Q: The target is a lipocalin family protein from Olleya: MKKLTLVFSLFSLILFSCGNDDDNGDSITQDPFIATWQYYKYFEDGTEIVLEDCETQSTFQVFENGDFMSTFYELDTNDDCQIEGTTNGTWENVGNGFYSTTFDGETVTSEVHFDGNTLYFEDVDGGITYRDVYIKI

The starting binder is a nanobody, numbered sequentially: QVQLVESGGGLVQPGGSLRLSCVDSRSRLRIREANWYRQAPGKERELVAALTLDGGEIYADSVKGRFTISRDNAKNTVYLQMRDLKPEDTAVYYCNLIHLIFIPLGPWGQGTQVTVSS

Structure prediction before any mutation:
Amino acid sequence: MKKLTLVFSLFSLILFSCGNDDDNGDSITQDPFIATWQYYKYFEDGTEIVLEDCETQSTFQVFENGDFMSTFYELDTNDDCQIEGTTNGTWENVGNGFYSTTFDGETVTSEVHFDGNTLYFEDVDGGITYRDVYIKI
Amino acid sequence: QVQLVESGGGLVQPGGSLRLSCVDSRSRLRIREANWYRQAPGKERELVAALTLDGGEIYADSVKGRFTISRDNAKNTVYLQMRDLKPEDTAVYYCNLIHLIFIPLGPWGQGTQVTVSS
Repeated sequence: MKKLTLVFSLFSLILFSCGNDDDNGDSITQDPFIATWQYYKYFEDGTEIVLEDCETQSTFQVFENGDFMSTFYELDTNDDCQIEGTTNGTWENVGNGFYSTTFDGETVTSEVHFDGNTLYFEDVDGGITYRDVYIKI
Repeated sequence: QVQLVESGGGLVQPGGSLRLSCVDSRSRLRIREANWYRQAPGKERELVAALTLDGGEIYADSVKGRFTISRDNAKNTVYLQMRDLKPEDTAVYYCNLIHLIFIPLGPWGQGTQVTVSS
């Protein structure tokens, strides 16, 4: 199958010429992205749009070995909350707060902002800033 | 369970136009990324057009300048406007919507048939 590789948020170029994320053998620091994350809150231009219960069941899981798994929930035709899709792929820390996931040959890159037991990412579309917040579970 | 519906296909003569629609009627989450694929008989499924996270548009070389992908988040719908259709555009067209940046939708819908024939 011929696949187009999706390219990426165009964010500022940040150069690490001598990149050590960790350089101390006494420090055992796991990437903060490695966890199971549950969809938690959603904002449009800073205003919370309250999520429905089914929407908050969606998760993604980031594994230390580089594996990535996600599960998407939606209401079915009977208004029962069901798994709509499960995907498996890989992830990579690409530096400066940016992370990539690859599934089915397609790569998505976004800046991830960590805040305690939550993370969020933002994007701008049509002049509106959208924020999605996930909570560690 | 598939809730994603493609529509707007049909029989059209060479040089004609069609607008395909893709909607996930059960989700109220905005569409963040979207892809249109097509599959002709005996061929592999190929990517035709994509909307990326930053609002960028990607097209296969074979459709560049003739097809336009667009999104209407008020209707939770993605469109593929096809112009100057050619017999080689004959295929079943499928869409894939991403509502959450790291959580794409599951399997494909039934697709919508486009047939370009004189």

A: The structures and binding effects discussed here are all computed predictions, not experimental measurements.

Q: The first step changes the binder's Pro104 to Val. This CDR3 proline rests against the target's Thr87 and Phe103. What happens?

A: The modelled interface is essentially unchanged, so the starting design remains the reference, the best so far. Valine meets the same partners, suggesting that another small nonpolar side chain can serve here.

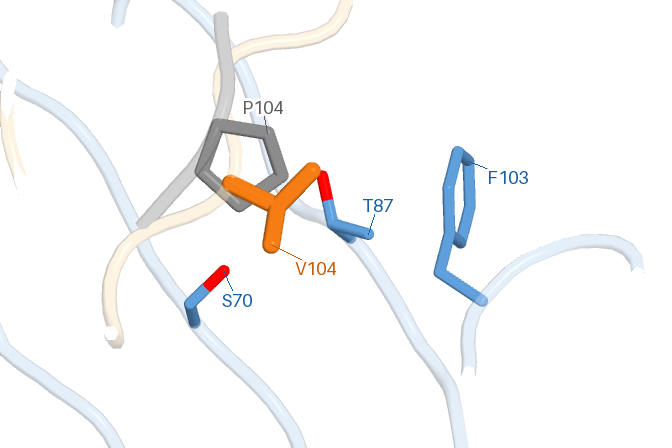
Pro104 to Val beside Ser70, Thr87 and Phe103, with the old side chain gray, the new one orange and target residues blue. These views use one predicted model apiece and draw its polar contacts as dashes; the text follows the consensus of the predictions, so the two can differ.

Q: What about Arg32 to Thr, Ile58 to Val and Ile103 to Tyr? Arg32 forms salt bridges with the target's Asp123 and Asp132, Ile58 has no stable contact, and Ile103 nestles among target residues including Ser70, Phe72 and Tyr134.

A: This is a far poorer predicted binder, with no reliable placement. Lost charge pairing or crowding by tyrosine could each be responsible.

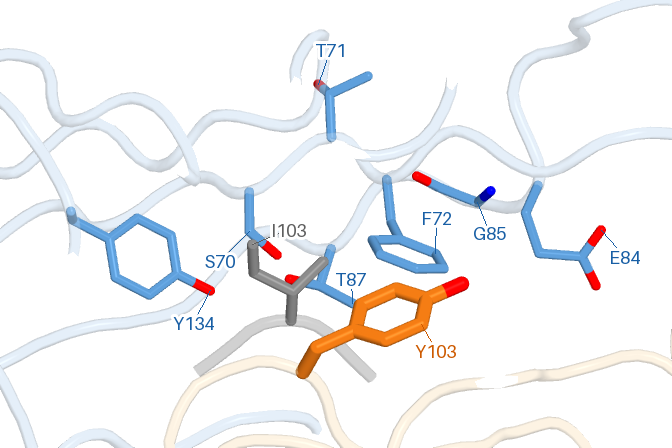
Ile103 to Tyr near the target's Ser70, Phe72 and Tyr134.

Q: Next come Arg26 to Asn, Ser27 to Tyr and Glu33 to Ile. On the target, Arg26 pairs with Asp79 and bonds to Asp76's backbone, Ser27 hydrogen-bonds to Glu74, and Glu33 grazes Val108.

A: The set is predicted to destabilize the complex, and the pose is uncertain. Giving up polar contacts with acidic residues may contribute.

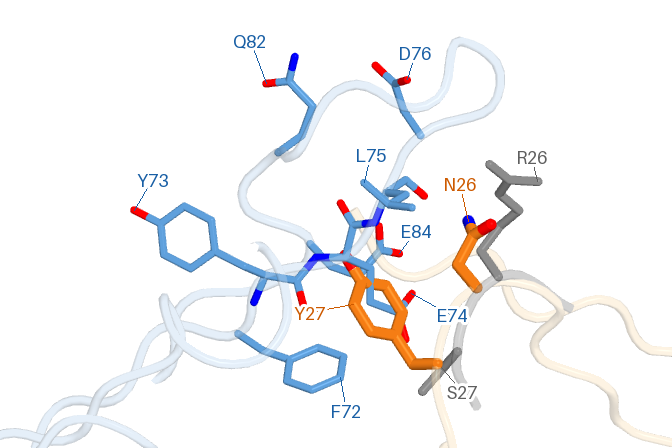
Ser27 to Tyr and Arg26 to Asn, overlaid on the reference pose near the target's Glu74 and Asp76.

Q: And Ser27 to Leu, Arg28 to Tyr and Arg32 to Tyr? Ser27 bonds to the target's Glu74, Arg28 pairs with Glu52 and Glu55, and Arg32 with Asp123 and Asp132.

A: The modelled interface deteriorates sharply, leaving no dependable pose. CDR1 probably needs positive charge against this acidic surface.

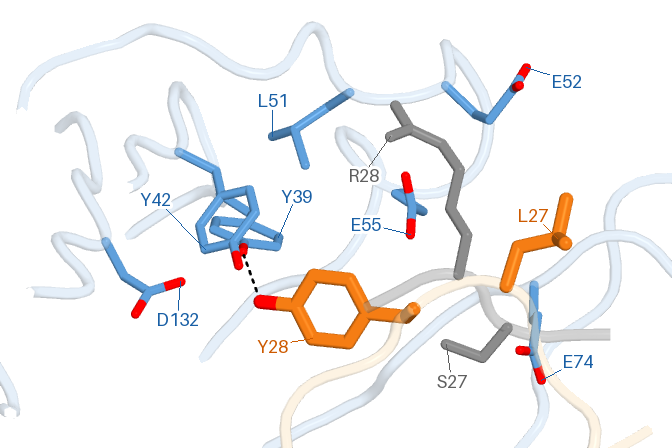
Arg28 to Tyr and Ser27 to Leu near the target's Glu52, Glu55 and Glu74.

Q: Suppose CDR3 takes Leu100 to Asn, Leu105 to Asp and Gly106 to Tyr. Both leucines touch the target's Phe72, Leu100 also meets Tyr39, and Gly106 brushes Gly85.

A: That gives a better predicted binder, which becomes the reference. Asn100 hydrogen-bonds to the target's Tyr134, Asp105 stays against Phe72, and Tyr106 makes only glancing contact. The binder also shifts, bringing its Leu29 and the backbone of its Arg30 to the target's Tyr42. The new polar contacts may help, but no single change can be credited.

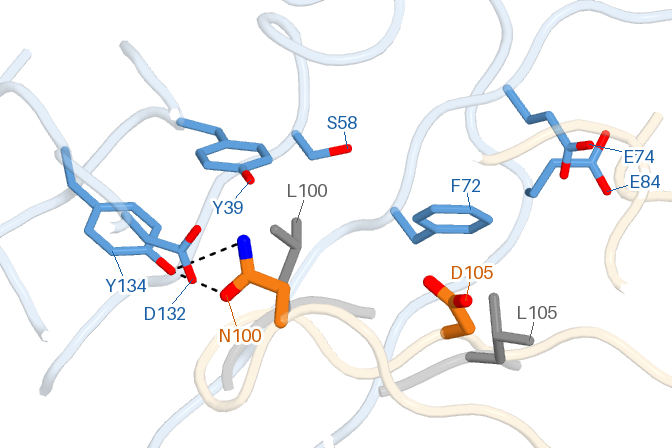
Leu100 to Asn and Leu105 to Asp near the target's Tyr39, Phe72 and Tyr134.

Q: How does Leu29 to Ile fare alone? The leucine lies against the target's Tyr39 and Tyr42.

A: The modelled interface improves, and Ile29 joins the reference. It keeps both tyrosines and adds the target's Leu51, while the binder's Arg28 gains contact with Ile49. Branching nearer the backbone seems to fit this hydrophobic patch better.

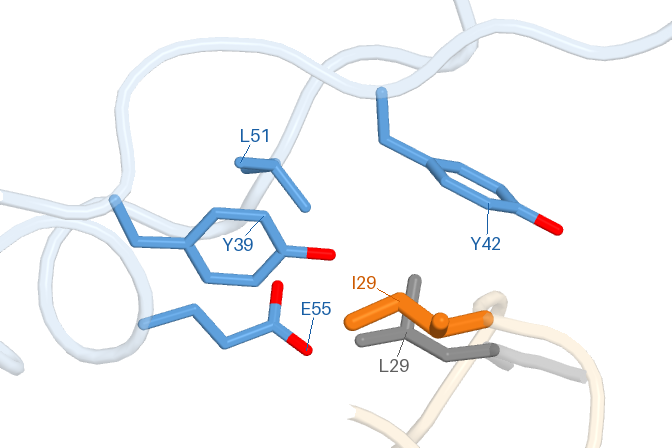
Leu29 to Ile among the target's Tyr39, Tyr42 and Leu51.

Q: What of Arg28 to Lys? The arginine leans on the target's Ile49 and hydrogen-bonds to Val50's backbone.

A: Predicted binding is about level, so the reference stands. Lysine preserves both contacts and adds a salt bridge to the target's Glu52, without evident benefit. Either long, positive side chain appears to suit.

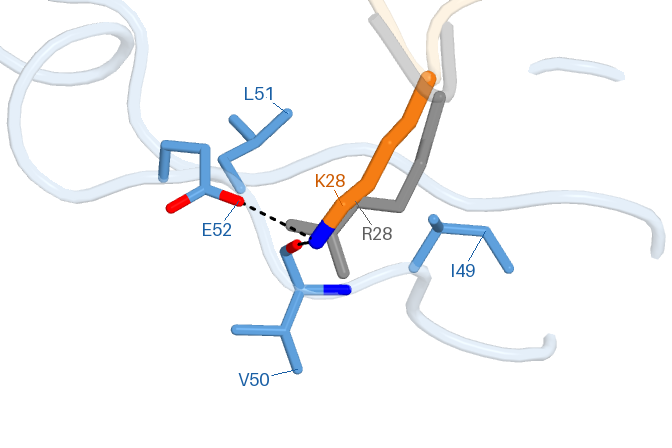
Arg28 to Lys beside the target's Ile49, Val50 and Glu52.

Q: Now take Ser27 to Phe, Arg28 to Phe and Ile101 to Leu. Ser27 skims the target's Glu55, Arg28 holds Ile49 and Val50, and Ile101 sits against Phe121.

A: Together they are predicted to destabilize the complex severely. The binder moves, the new side chains make little or no contact, and its Arg30 loses the target's Tyr42 and Asp123. Phenylalanine cannot supply arginine's charge or side-chain hydrogen bond, which may help unseat CDR1.

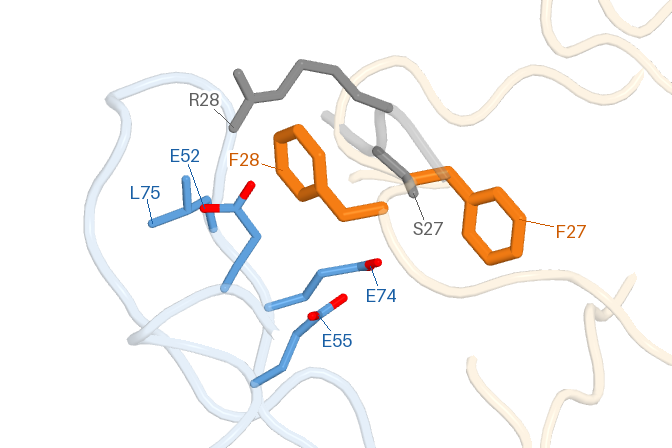
Arg28 to Phe and Ser27 to Phe near the target's Glu52 and Glu55, with the old binder overlaid on the new pose.

Q: What follows from Ser27 to Arg, Arg32 to Trp and Asn100 to Trp? Ser27 is just within reach of the target's Glu55, Arg32 touches Phe121 and pairs with Asp123 and Asp132, and Asn100 bonds to Tyr134.

A: The result is a much poorer predicted binder that finds no convincing pose. Losing Arg32's salt bridges is a plausible cause, as is the bulk of the tryptophans.

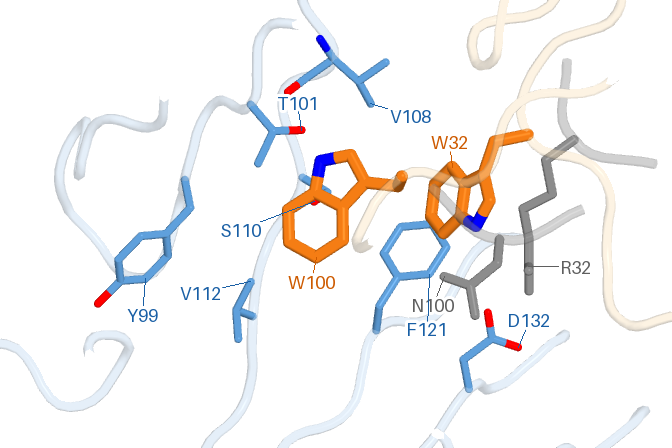
Asn100 to Trp and Arg32 to Trp, overlaid on the reference pose near the target's Phe121 and Asp132.

Q: Consider Ile29 to Leu, Arg30 to Tyr and Asn100 to Leu. Ile29 contacts the target's Tyr39, Tyr42 and Leu51. Arg30 pairs with Asp123 and Asp125 and touches Tyr42 and Tyr130, while Asn100 bonds to Tyr134.

A: The modelled interface deteriorates. Leu29 retains only the target's Tyr42, Tyr30 lies on Asp125 and Tyr130 without salt bridges, and Leu100 trades Tyr134 for Tyr39. Undoing the helpful isoleucine probably explains part of the loss.

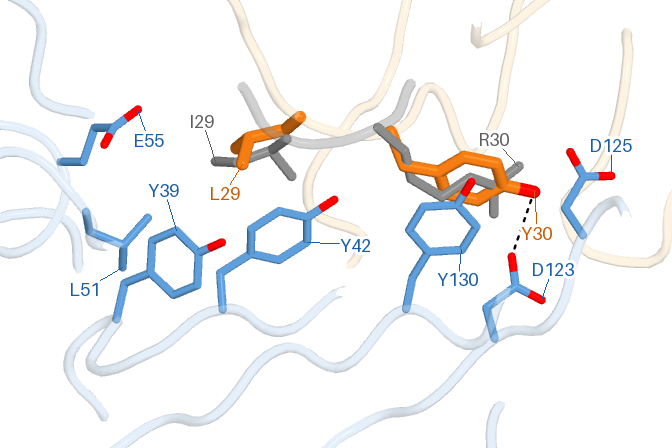
Arg30 to Tyr and Ile29 to Leu near the target's Tyr42, Asp123, Asp125 and Tyr130.

Q: How about Arg30 to Ser, Phe102 to Tyr and Pro104 to Ile? Arg30 pairs with the target's Asp123 and Asp125, Phe102 sits in a pocket including Phe33, Phe60, Phe68 and Val112, and Pro104 touches Phe103.

A: A large destabilization of the complex is predicted. Ser30 hydrogen-bonds to the target's Glu44 but forfeits the salt bridges, Tyr102 loses Phe33 and Val112, and Ile104 meets Thr87 and Phe103. The missing charge and a hydroxyl in an oily pocket are both suspects.

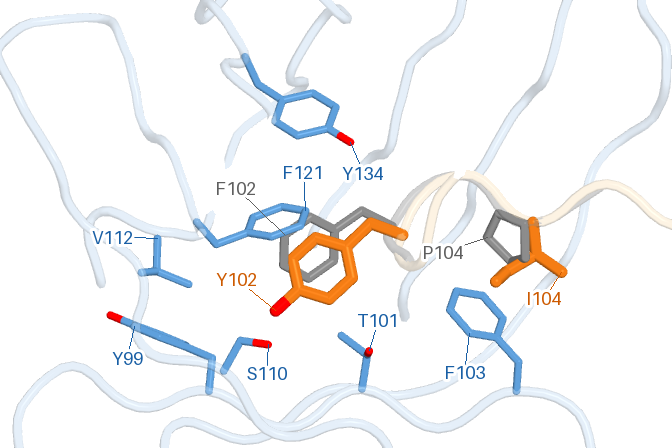
Phe102 to Tyr and Pro104 to Ile near the target's Phe103, Val112 and Phe121.

Q: Another step combines Ile29 to Tyr, Arg30 to Leu and Glu33 to Arg. Ile29 occupies the target's Tyr39, Tyr42 and Leu51 patch, Arg30 engages Asp123 and Asp125, and Glu33 grazes Val108.

A: This variant is a far poorer predicted binder, and its position is unresolved. Tyrosine may be too large for the patch, and a new arginine at 33 apparently cannot make up for the other changes.

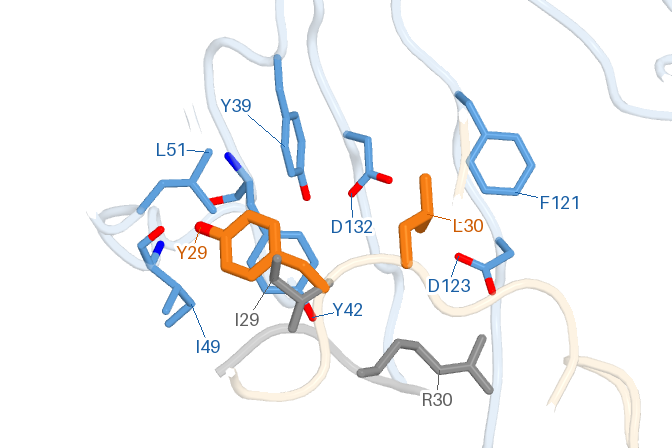
Ile29 to Tyr and Arg30 to Leu, overlaid on the reference pose near the target's Tyr39, Tyr42 and Asp123.

Q: What about Arg30 to Tyr, Ile101 to Leu and Asp105 to Ser? Arg30 has its aspartate partners on the target, Ile101 touches Phe121, and Asp105 rests on Phe72 near the like-charged Glu74.

A: The modelled interface deteriorates greatly. Tyr30 hydrogen-bonds to the target's Asp125, Leu101 keeps Phe121, and Ser105 has no lasting contact. A neutral hydrogen bond seems a weak substitute for salt bridges, though the other changes may contribute.

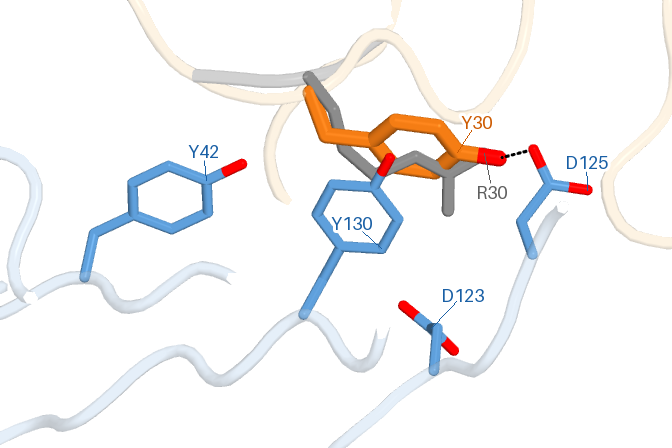
Arg30 to Tyr beside the target's Asp123, Asp125 and Tyr130.

Q: Then there are Arg28 to Lys, Asn100 to Tyr and Tyr106 to Gly. Arg28 contacts the target's Ile49 and Val50, Asn100 bonds to Tyr134, and Tyr106 only brushes Phe103.

A: These are predicted to stabilize the complex, and all enter the reference. Tyr100 lies against the target's Tyr39 and Phe72 and hydrogen-bonds to Glu55's backbone. Lys28 keeps arginine's contacts and adds Leu51, Glu52 and Glu55, while Gly106 hardly touches anything. Since lysine alone was neutral, tyrosine's mix of aromatic packing and hydrogen bonding is an appealing explanation, but it is not isolated.

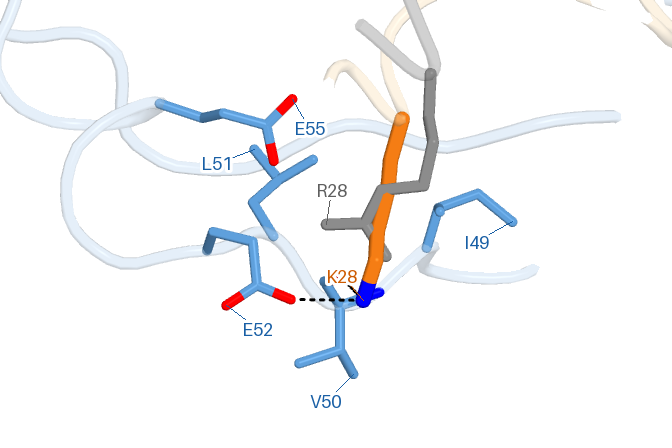
Arg28 to Lys along the target's Ile49, Val50, Leu51, Glu52 and Glu55.

Q: What do Lys28 to Ser, Ile58 to Leu and Pro107 to Glu do? Lys28 runs along the target's Ile49 to Glu52 and reaches Glu55, Ile58 has no stable partner, and Pro107 skims Phe72 and Glu74.

A: They yield a poorer predicted binder in a shifted pose. Ser28 holds only the target's Glu55, Leu58 remains unengaged, and Glu107 approaches Glu74 and Glu84. Shorter reach and charge repulsion may both count.

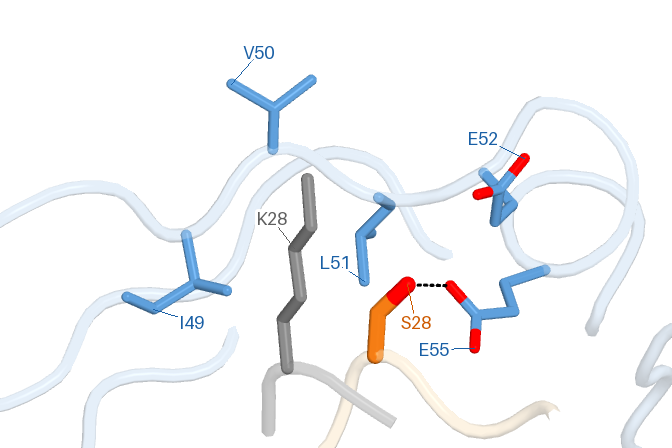
Lys28 to Ser near the target's Ile49, Glu52 and Glu55.

Q: And Ile29 to Phe, Phe102 to Arg and Asp105 to Arg? Ile29 and Phe102 occupy their hydrophobic sites, while Asp105 touches the target's Phe72 and hydrogen-bonds to Thr87.

A: The complex is predicted to be strongly destabilized, with no trustworthy pose. Burying arginine in the nonpolar pocket is likely costly, even on an acidic target.

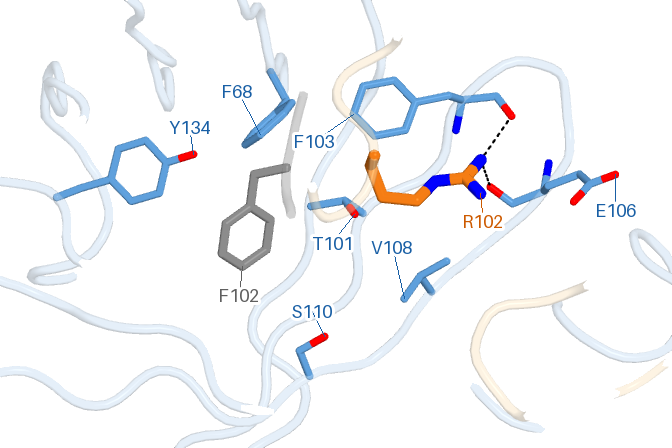
Phe102 to Arg near the target's Phe68, Thr101 and Ser110.

Q: Take Arg32 to Gly, Ile98 to Pro and Tyr100 to Met. Arg32 engages the target's Phe121, Asp123 and Asp132, Ile98 has no regular contact, and Tyr100 meets Tyr39, Phe72 and Glu55.

A: The modelled interface deteriorates badly as the binder repositions. Gly32 and Pro98 hold nothing, and Met100 lands on the target's Glu106. Anchoring side chains are gone, and proline may also distort the base of CDR3.

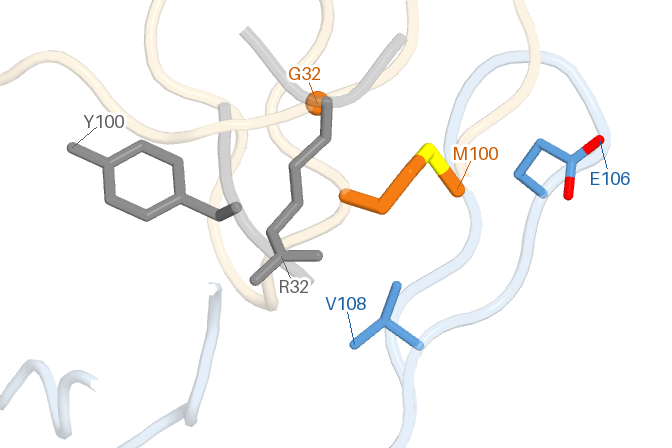
Tyr100 to Met and Arg32 to Gly near the target's Glu106 and Val108, with the old binder overlaid on the new pose.

Q: What does Arg30 to Gly do alone? The arginine pairs with the target's Asp123 and Asp125, lies against Tyr42 and Tyr130, and bonds through its backbone to Tyr42.

A: It makes a far poorer predicted binder. Only the backbone bond survives. This isolates the importance of the Arg30 side chain, probably for both charge and packing, and fits the losses seen whenever it is replaced.

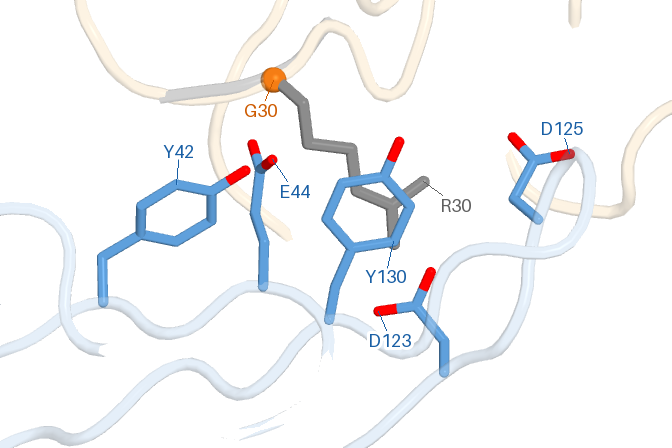
Arg30 to Gly beside the target's Tyr42, Asp123, Asp125 and Tyr130.

Q: Which design is best overall?

A: The reference carrying Arg28 to Lys, Leu29 to Ile, Leu100 to Tyr and Leu105 to Asp is a far better predicted binder than the start, and is confidently placed: QVQLVESGGGLVQPGGSLRLSCVDSRSKIRIREANWYRQAPGKERELVAALTLDGGEIYADSVKGRFTISRDNAKNTVYLQMRDLKPEDTAVYYCNLIHYIFIPDGPWGQGTQVTVSS

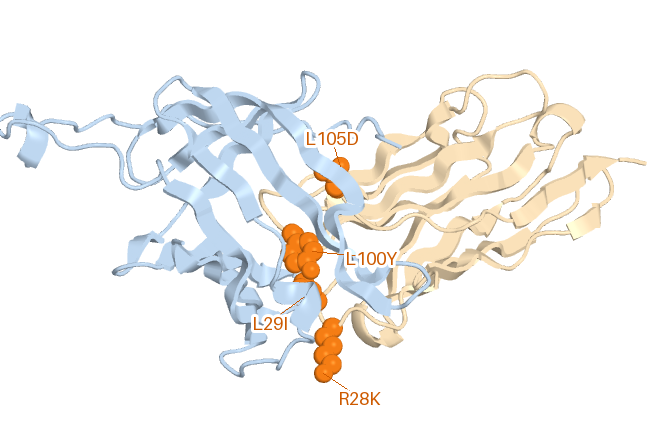
The whole final complex, with the target pale blue, the binder pale orange and side chains that differ from the start as orange spheres.

Q: What does this target want from a binder?

A: The predictions favor a positive CDR1 and a largely hydrophobic CDR3. In CDR1, that means Arg30 for the target's Asp123 and Asp125, Arg32 for Asp123 and Asp132, and lysine or arginine at 28 beside Ile49 and Val50. Isoleucine at 29 suits the target's Tyr39, Tyr42 and Leu51 patch.

In CDR3, the favored design puts Phe102 in the target's nonpolar pocket, Ile101 on Phe121, Ile103 by Phe72 and Tyr134, and Tyr100 against Tyr39 and Phe72. Asp105 bonds to the target's Thr87, and position 104 accepts proline or valine.

The evidence is clearest for Ile29 and Arg30, whose effects are isolated. Above all, the predictions disfavor removing CDR1's positive charges. From combined changes they also caution against bulky residues at 27 or 29, polar groups at 102, and glutamate at 107 near the target's own acids.